The starting design is an 88-residue minibinder against MalR, a putative regulatory protein from Bacteroidota.

Target sequence: MNPRKENSTNHINELYWKDRCGIAFTLATIGGRWKINILSYLLNEGKLRYSELRKRLVGISERMLIAKLKELEHDKLINRIVYQQVPPKVEYELTELGRSLEEILNLMDRWGEDNLPESML

Starting design: DEFTDEEMDAIASLEEDDDDEPDENFPAQVALVAKAGLSEAELAGFLAFVEDMLADRLAAGYISPSTFAGERNWFRRLFAELREKARQ

The two are predicted to dock like this:
């Protein structure tokens, strides 16, 4: 049996889906408010604690940040790391899947730097 | 502010008005999706797909009804702007 040929059909469908349907999946997964910012900070700065993320994300409510972190964790883009110490320490980091977004996140960051009006800074 | 899983679940379920939060990513996301050159029919299908995913998140209990409504309205606004660009 050749599992590669059966998986090749799935691979072709996956590539087609990413080419046409993947935009919607990507938007539902990382789009909207705050998720891109969270992912970008974790990409560029590595592991961060909740309070460090909150400080960087000026204007975010606690409820919204927690909701976004739960969504990102559910979608397997970040890990929540609990260190067993006193007092307890919790950090967030990108998964390998989350890091695969690097080129997209970098492109959006460059577009923003090139086009963001100064009044929005 | 280290939260347990149970505390995070409880806080994420609260009803809250998020209307005055910044929306700095909206223009970048419009620009990104506009590059795909999607037809109006494709945009309508993708909006429906996104709304189904949001409904699944609500049903699974990890977003609140107010978060669901806010996210849905955000994506509806995004796709409305993209539909206008597609008509031009």
């Amino acid at each position: 049996m050749n599992p590669r040929k059966e998986n090749s059909t799935n691979h072709i469908n996956e590539l087609y889906w990413k080419d046409r349907c993947g935009i919607a999946f990507t938007l539902a997964t990382i789009g909207g408010r705050w998720k891109i910012n969270i992912l970008s900070y974790l990409l560029n700065e590595g592991k961060l604690r909740y309070s460090e993320l909150r400080k960087r994300l000026v204007g975010i409510s606690e409820r919204m940040l927690i909701a976004k972190l739960k969504e990102l964790e559910h979608d397997k883009l970040i890990n929540r790391i609990v260190y067993q110490q006193v007092p307890p320490k919790v950090e967030y980091e990108l998964t390998e899947l989350g890091r695969s977004l690097e080129e997209i996140l970098n492109l959006m960051d460059r577009w923003g730097e090139d086009n963001l009006p100064e009044s929005m800074l | 502010d280290e939260f347990t899983d149970e505390e995070m679940d409880a806080i994420a379920s609260l009803e809250e008005d998020d209307d005055d939060e910044p929306d700095e990513n909206f223009p970048a996301q419009v620009a990104l999706v506009a590059k795909a050159g999607l037809s109006e029919a494709e945009l309508a299908g993708f909006l429906a797909f996104v709304e189904d995913m949001l409904a699944d998140r609500l049903a699974a209990g990890y977003i609140s009804p107010s978060t669901f409504a806010g996210e849905r309205n955000w994506f509806r606004r995004l796709f409305a702007e993209l539909r206008e660009k597609a008509r031009q």

The binder's first helix lies against the target's I66 and K70, and an acidic loop then runs past the target's R63 and R33. Helices 2 to 4 cover a largely nonpolar stretch of the target, from I23 to G32, with helix 2 also reaching its M108 and W111.

Every structure and binding effect described here is computed, not measured. Each variant is compared with the baseline, the best design so far, and all swaps are in the binder.

## Variant 1: R57E and F79R

The R57E/F79R variant is predicted to show far weaker binding than the baseline. It finds no reliable pose. R57 in helix 3 pairs with the target's E71 and D75, which could repel a glutamate, while F79R puts a charge where a ring meets the target's L27. Either could be responsible.

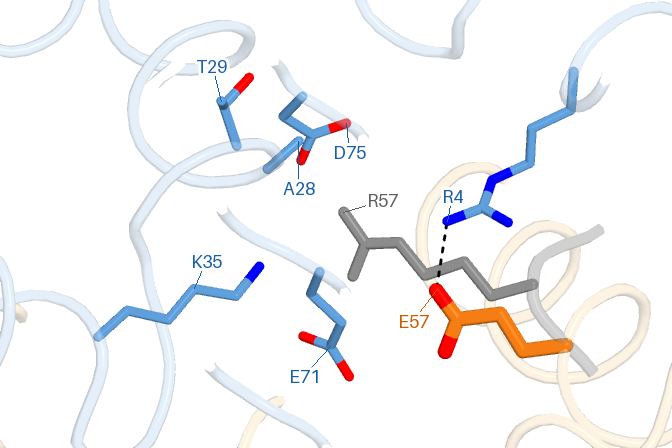
R57E near the target's K35, E71 and D75, with the old side chain gray, the new one orange and target residues blue. Only one of the repeated predictions is pictured each time, with dashes for its possible hydrogen bonds; the discussion ignores those that don't recur across predictions.

## Variant 2: D18Y and T67V

With D18Y and T67V, the modelled binder grips the target about the same. Loop residue 18 gives up its salt bridge to the target's R63, and residue 67 in helix 4 its hydrogen bond there. Both now rest on the target's M64, and the binder's D19 pairs with the target's R33, perhaps compensating. Neither swap is kept.

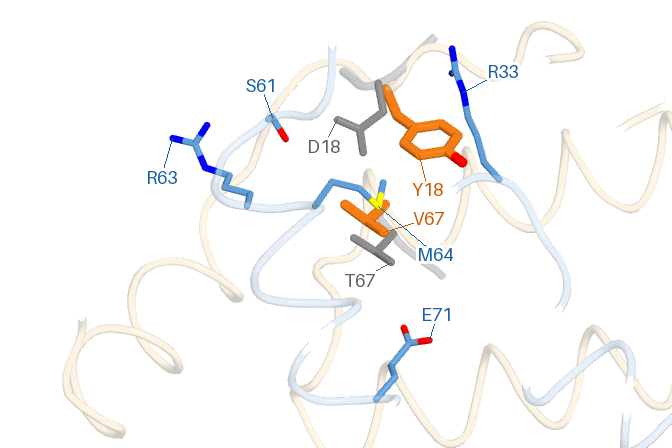
D18Y and T67V near the target's R33, R63 and M64.

## Variant 3: E16D and P22E

If E16D and P22E are made, binding is expected to be poorer. The placement becomes uncertain. A shorter acid at loop position 16 may struggle to reach the target's R63, and P22E removes a rigid ring resting on the target's W34.

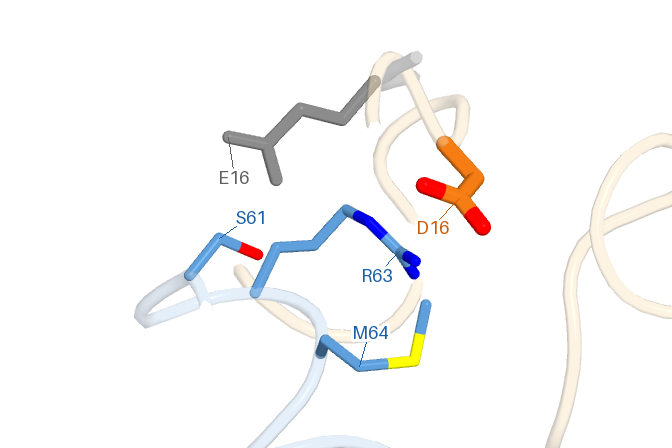
E16D near the target's S61, R63 and M64.

## Variant 4: L14F and N25H

Predicted engagement of the target by the L14F/N25H variant wanes. Loop residue L14 lies against the target's R63, and N25 in helix 2 hydrogen-bonds to the target's N37. The bulkier rings may fit poorly, but no dependable pose shows how.

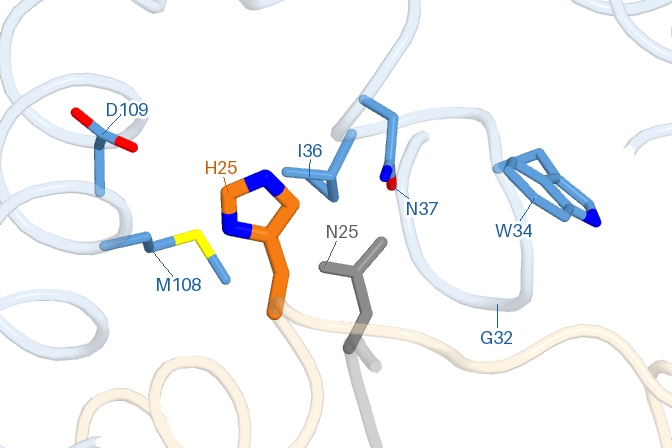
N25H near the target's W34, I36 and N37.

## Variant 5: Y62I and E71L

The Y62I/E71L variant binds far worse, according to the prediction. Its pose is unresolved. Y62I takes a loop's aromatic ring away from the target's H74, and E71L removes the helix 4 acid that pairs with the target's K68.

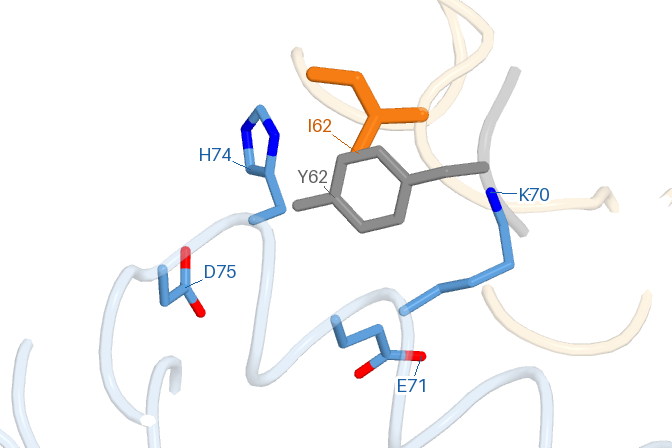
Y62I, laid onto the earlier design's pose, near the target's E71 and H74.

## Variant 6: D18R

When you put D18R into the binder, predicted affinity falls. No convincing pose emerges. Since variant 2 tolerates losing this aspartate, the likelier problem is adding a positive charge beside the target's R33 and R63.

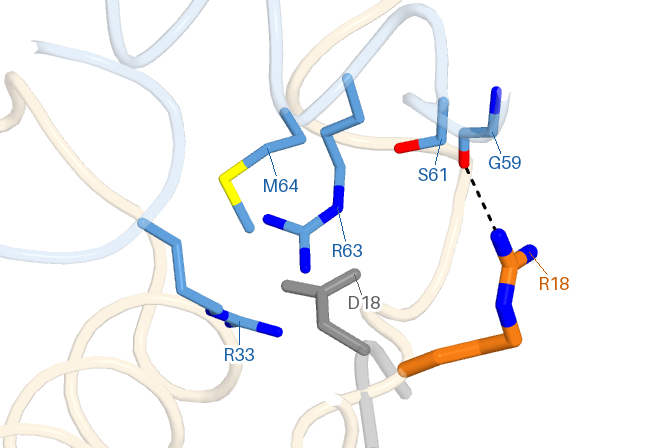
D18R near the target's R33, R63 and M64.

## Variant 7: F46H and F49Y

The F46H/F49Y variant is expected to show stronger binding than the baseline. Both helix 3 rings keep their contact with the target's A24. H46 adds a hydrogen bond to the backbone of the target's R20 and meets its I23, while Y49 stays on the target's F25 and reaches its C21. Rings with polar groups seem to suit this edge of the patch. Both swaps enter the baseline.

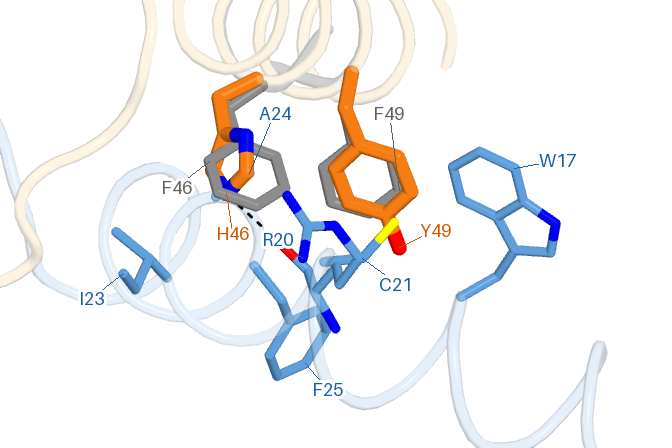
F46H and F49Y near the target's R20, C21, I23, A24 and F25.

## Variant 8: M53R

With M53R, the binder is predicted to grip the target better. This helix 3 residue stays on the target's A28 but leaves its F25. Farther away, the binder's D23 and E24 reach the target's M120 and L116, while its D18 lets go. These contacts do not clearly explain the gain. R53 is carried forward.

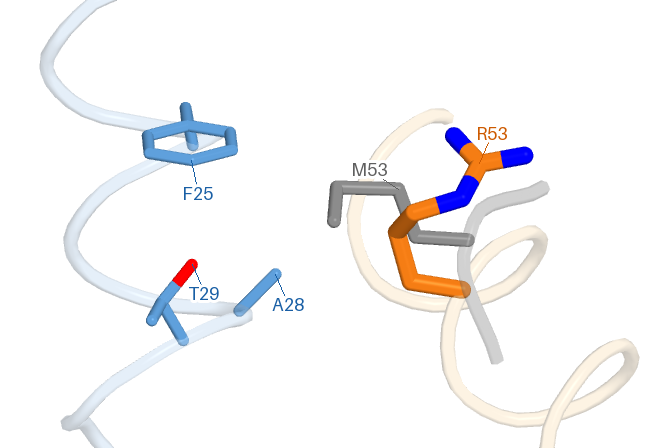
M53R near the target's F25, A28 and T29.

## Variant 9: D18S and E71R

If D18S and E71R are made, computed binding is far poorer. The pose is indeterminate. D18 has no stable contact in this baseline, but the binder's E71 pairs with the target's R33 and K68, making the charge reversal the stronger suspect.

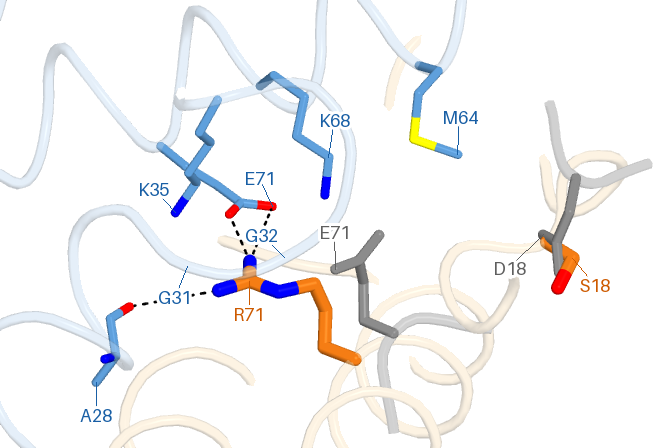
D18S and E71R near the target's K35, M64 and K68.

## Variant 10: F3Q and P22M

Modelled engagement by the F3Q/P22M variant weakens. Near the binder's N-terminus, Q3 keeps the backbone hydrogen bond to the target's R80 and the contact with its Y50, but loses its I66. M22 does not take over the proline's place on the target's W34 and N37. Either loss of packing could matter.

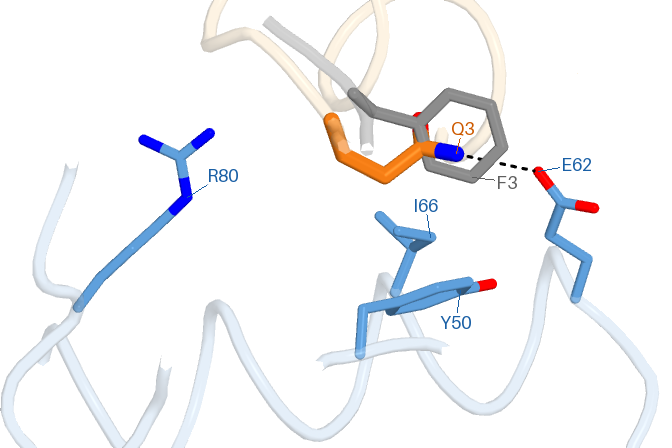
F3Q near the target's Y50, I66 and R80.

## Variant 11: V50F and R57F

The V50F/R57F variant is predicted to bind far worse. It cannot be placed with confidence. A large ring at position 50 may crowd helix 3 against the target's A28, and F57 cannot replace the arginine's salt bridges to the target's E71 and D75.

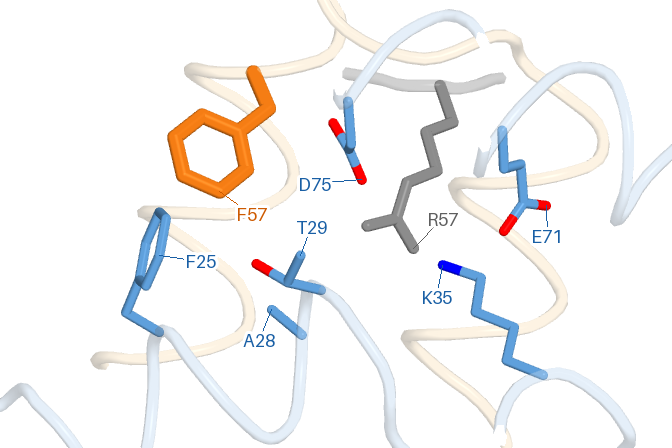
R57F, laid onto the earlier design's pose, near the target's A28, E71 and D75.

## Variant 12: Y62I

When you put Y62I into the binder, predicted affinity roughly holds. Isoleucine loses a hydrogen bond to the target's H74 but still leans on it and adds contact with the target's E71. This points to E71L as the trouble in variant 5, though the baseline has since changed. Y62 stays.

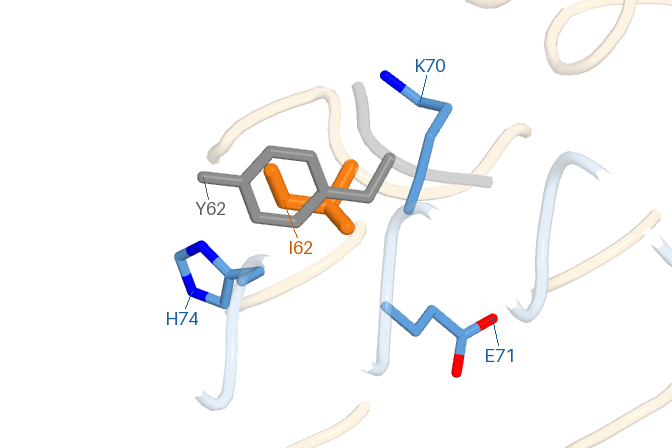
Y62I near the target's K70, E71 and H74.

## Variant 13: Y49F

The Y49F variant is expected to show weaker binding than the baseline. Phenylalanine keeps the tyrosine's contacts with the target's W17, A24 and F25 and adds its A28, so local packing does not explain the drop. The hydroxyl appears useful despite having no evident hydrogen-bond partner on the target.

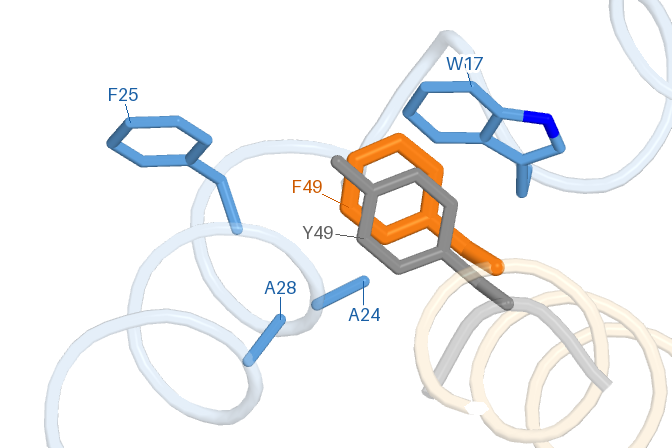
Y49F near the target's W17, A24, F25 and A28.

## Variant 14: I11L and F79L

With I11L and F79L, the modelled binder grips the target far worse. In helix 1, L11 stays on the target's I66 but leaves its E62. In helix 4, L79 no longer holds the target's L27, perhaps because leucine lacks the ring's reach.

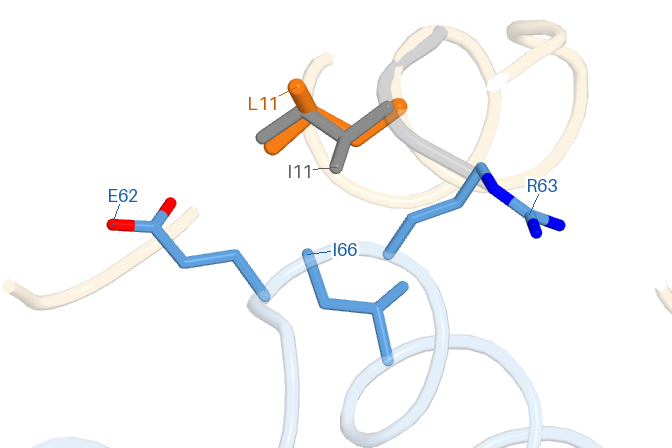
I11L near the target's E62, R63 and I66.

## Variant 15: D9N and E71L

If D9N and E71L are made, binding is predicted to be far poorer. No trustworthy pose results. The swaps neutralize the helix 1 acid facing the target's K70 and the helix 4 acid facing its R33 and K68. Every variant lacking the binder's E71 fares very badly, though each carries a second swap.

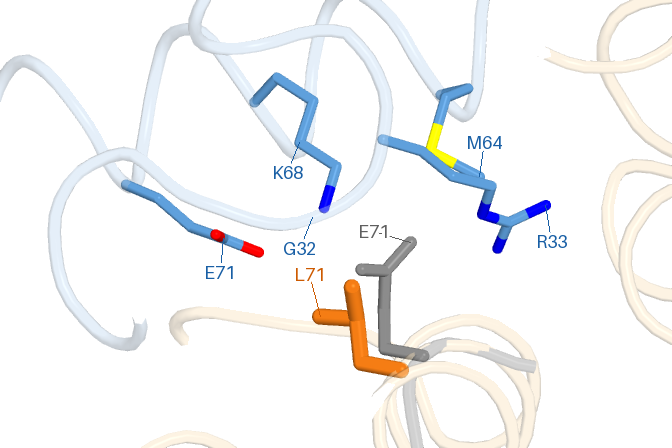
E71L, laid onto the earlier design's pose, near the target's R33 and K68.

## Variant 16: L78I

Computed engagement by the L78I variant declines. Residue 78 in helix 4 loses steady contact with the target's L27. Isoleucine is as large as leucine but branches nearer the backbone, which may suit both the helix and this contact less well.

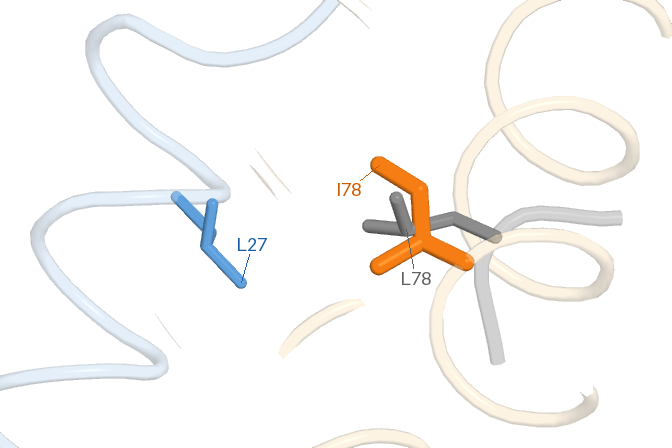
L78I beside the target's L27.

## Variant 17: D18Q and E42D

The D18Q/E42D variant binds worse, going by the model. Q18 only grazes the target's S61, where D18 has no lasting partner. In helix 3, E42 forms a salt bridge with the target's R20, but D42 merely brushes it, probably because it is too short.

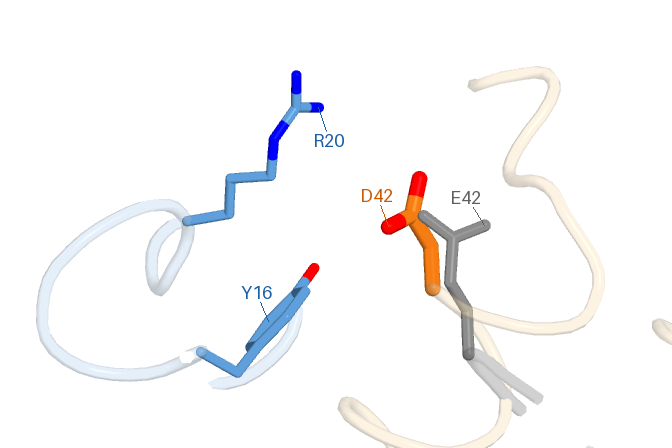
E42D near the target's Y16 and R20.

## Variant 18: I11V and F79N

When you put I11V and F79N into the binder, predicted affinity falls sharply. V11 preserves the contacts with the target's E62 and I66 and adds its R63. The small, polar N79 leaves the target's L27, echoing variant 14 and making position 79 the likelier cause.

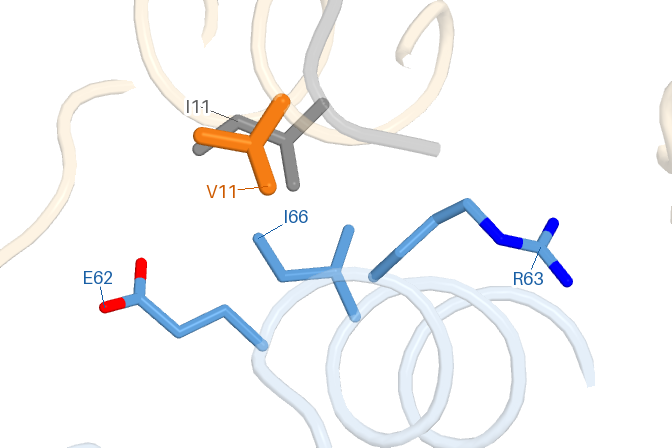
I11V near the target's E62, R63 and I66.

## Variant 19: I11L and A28V

The I11L/A28V variant is predicted to show stronger binding than the baseline. L11 again rests on the target's I66. In helix 2, A28 meets only the target's W111, whereas V28 also reaches its M108 and L116. Fuller nonpolar packing plausibly helps, though neither swap is tested alone. I11L being acceptable here further implicates F79L in variant 14. Both swaps are kept.

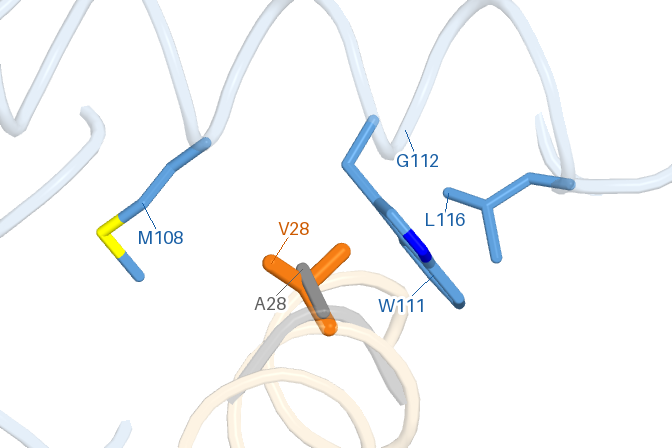
A28V near the target's M108, W111 and L116.

## What the target wants

The best design combines I11L, A28V, F46H, Y49 in place of F49, and M53R. It is predicted to bind far better than the start, with a confidently modelled interface.

Final design: DEFTDEEMDALASLEEDDDDEPDENFPVQVALVAKAGLSEAELAGHLAYVEDRLADRLAAGYISPSTFAGERNWFRRLFAELREKARQ

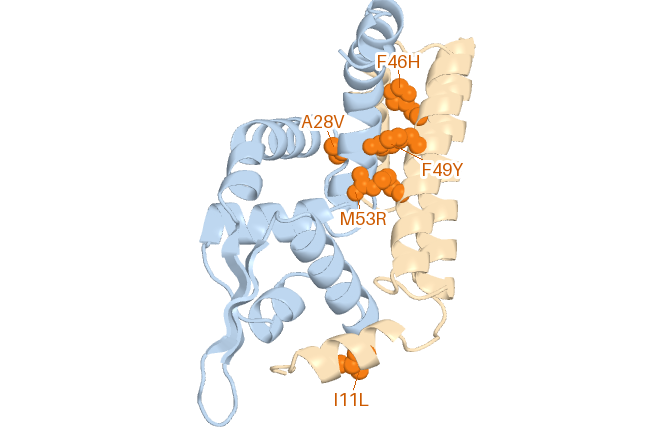
The final complex, with the target pale blue, the binder pale orange and side chains that differ from the start as orange spheres.

The predictions favor well-fitted nonpolar side chains on the target's greasy surfaces: the binder's F79 on the target's L27, and its V28 among the target's M108, W111 and L116. Leucine is preferred to isoleucine at binder position 78, even though its contact is absent from the final model. Beside the target's R20 to F25, the binder's H46 and Y49 offer rings with polar groups.

Around that packing, the predictions favor complementary charges. The binder's R57 faces the target's E71 and D75, and in the final model its R53 also pairs with that D75. The binder's E71 suits the target's K68, and its E42 has the length to reach the target's R20. Binder position 62 accepts tyrosine or isoleucine.

The changes to avoid are arginine at binder position 18 and removal of the Y49 hydroxyl. On the less direct evidence of paired swaps, the predictions also argue against replacing the binder's F79, R57 or E71.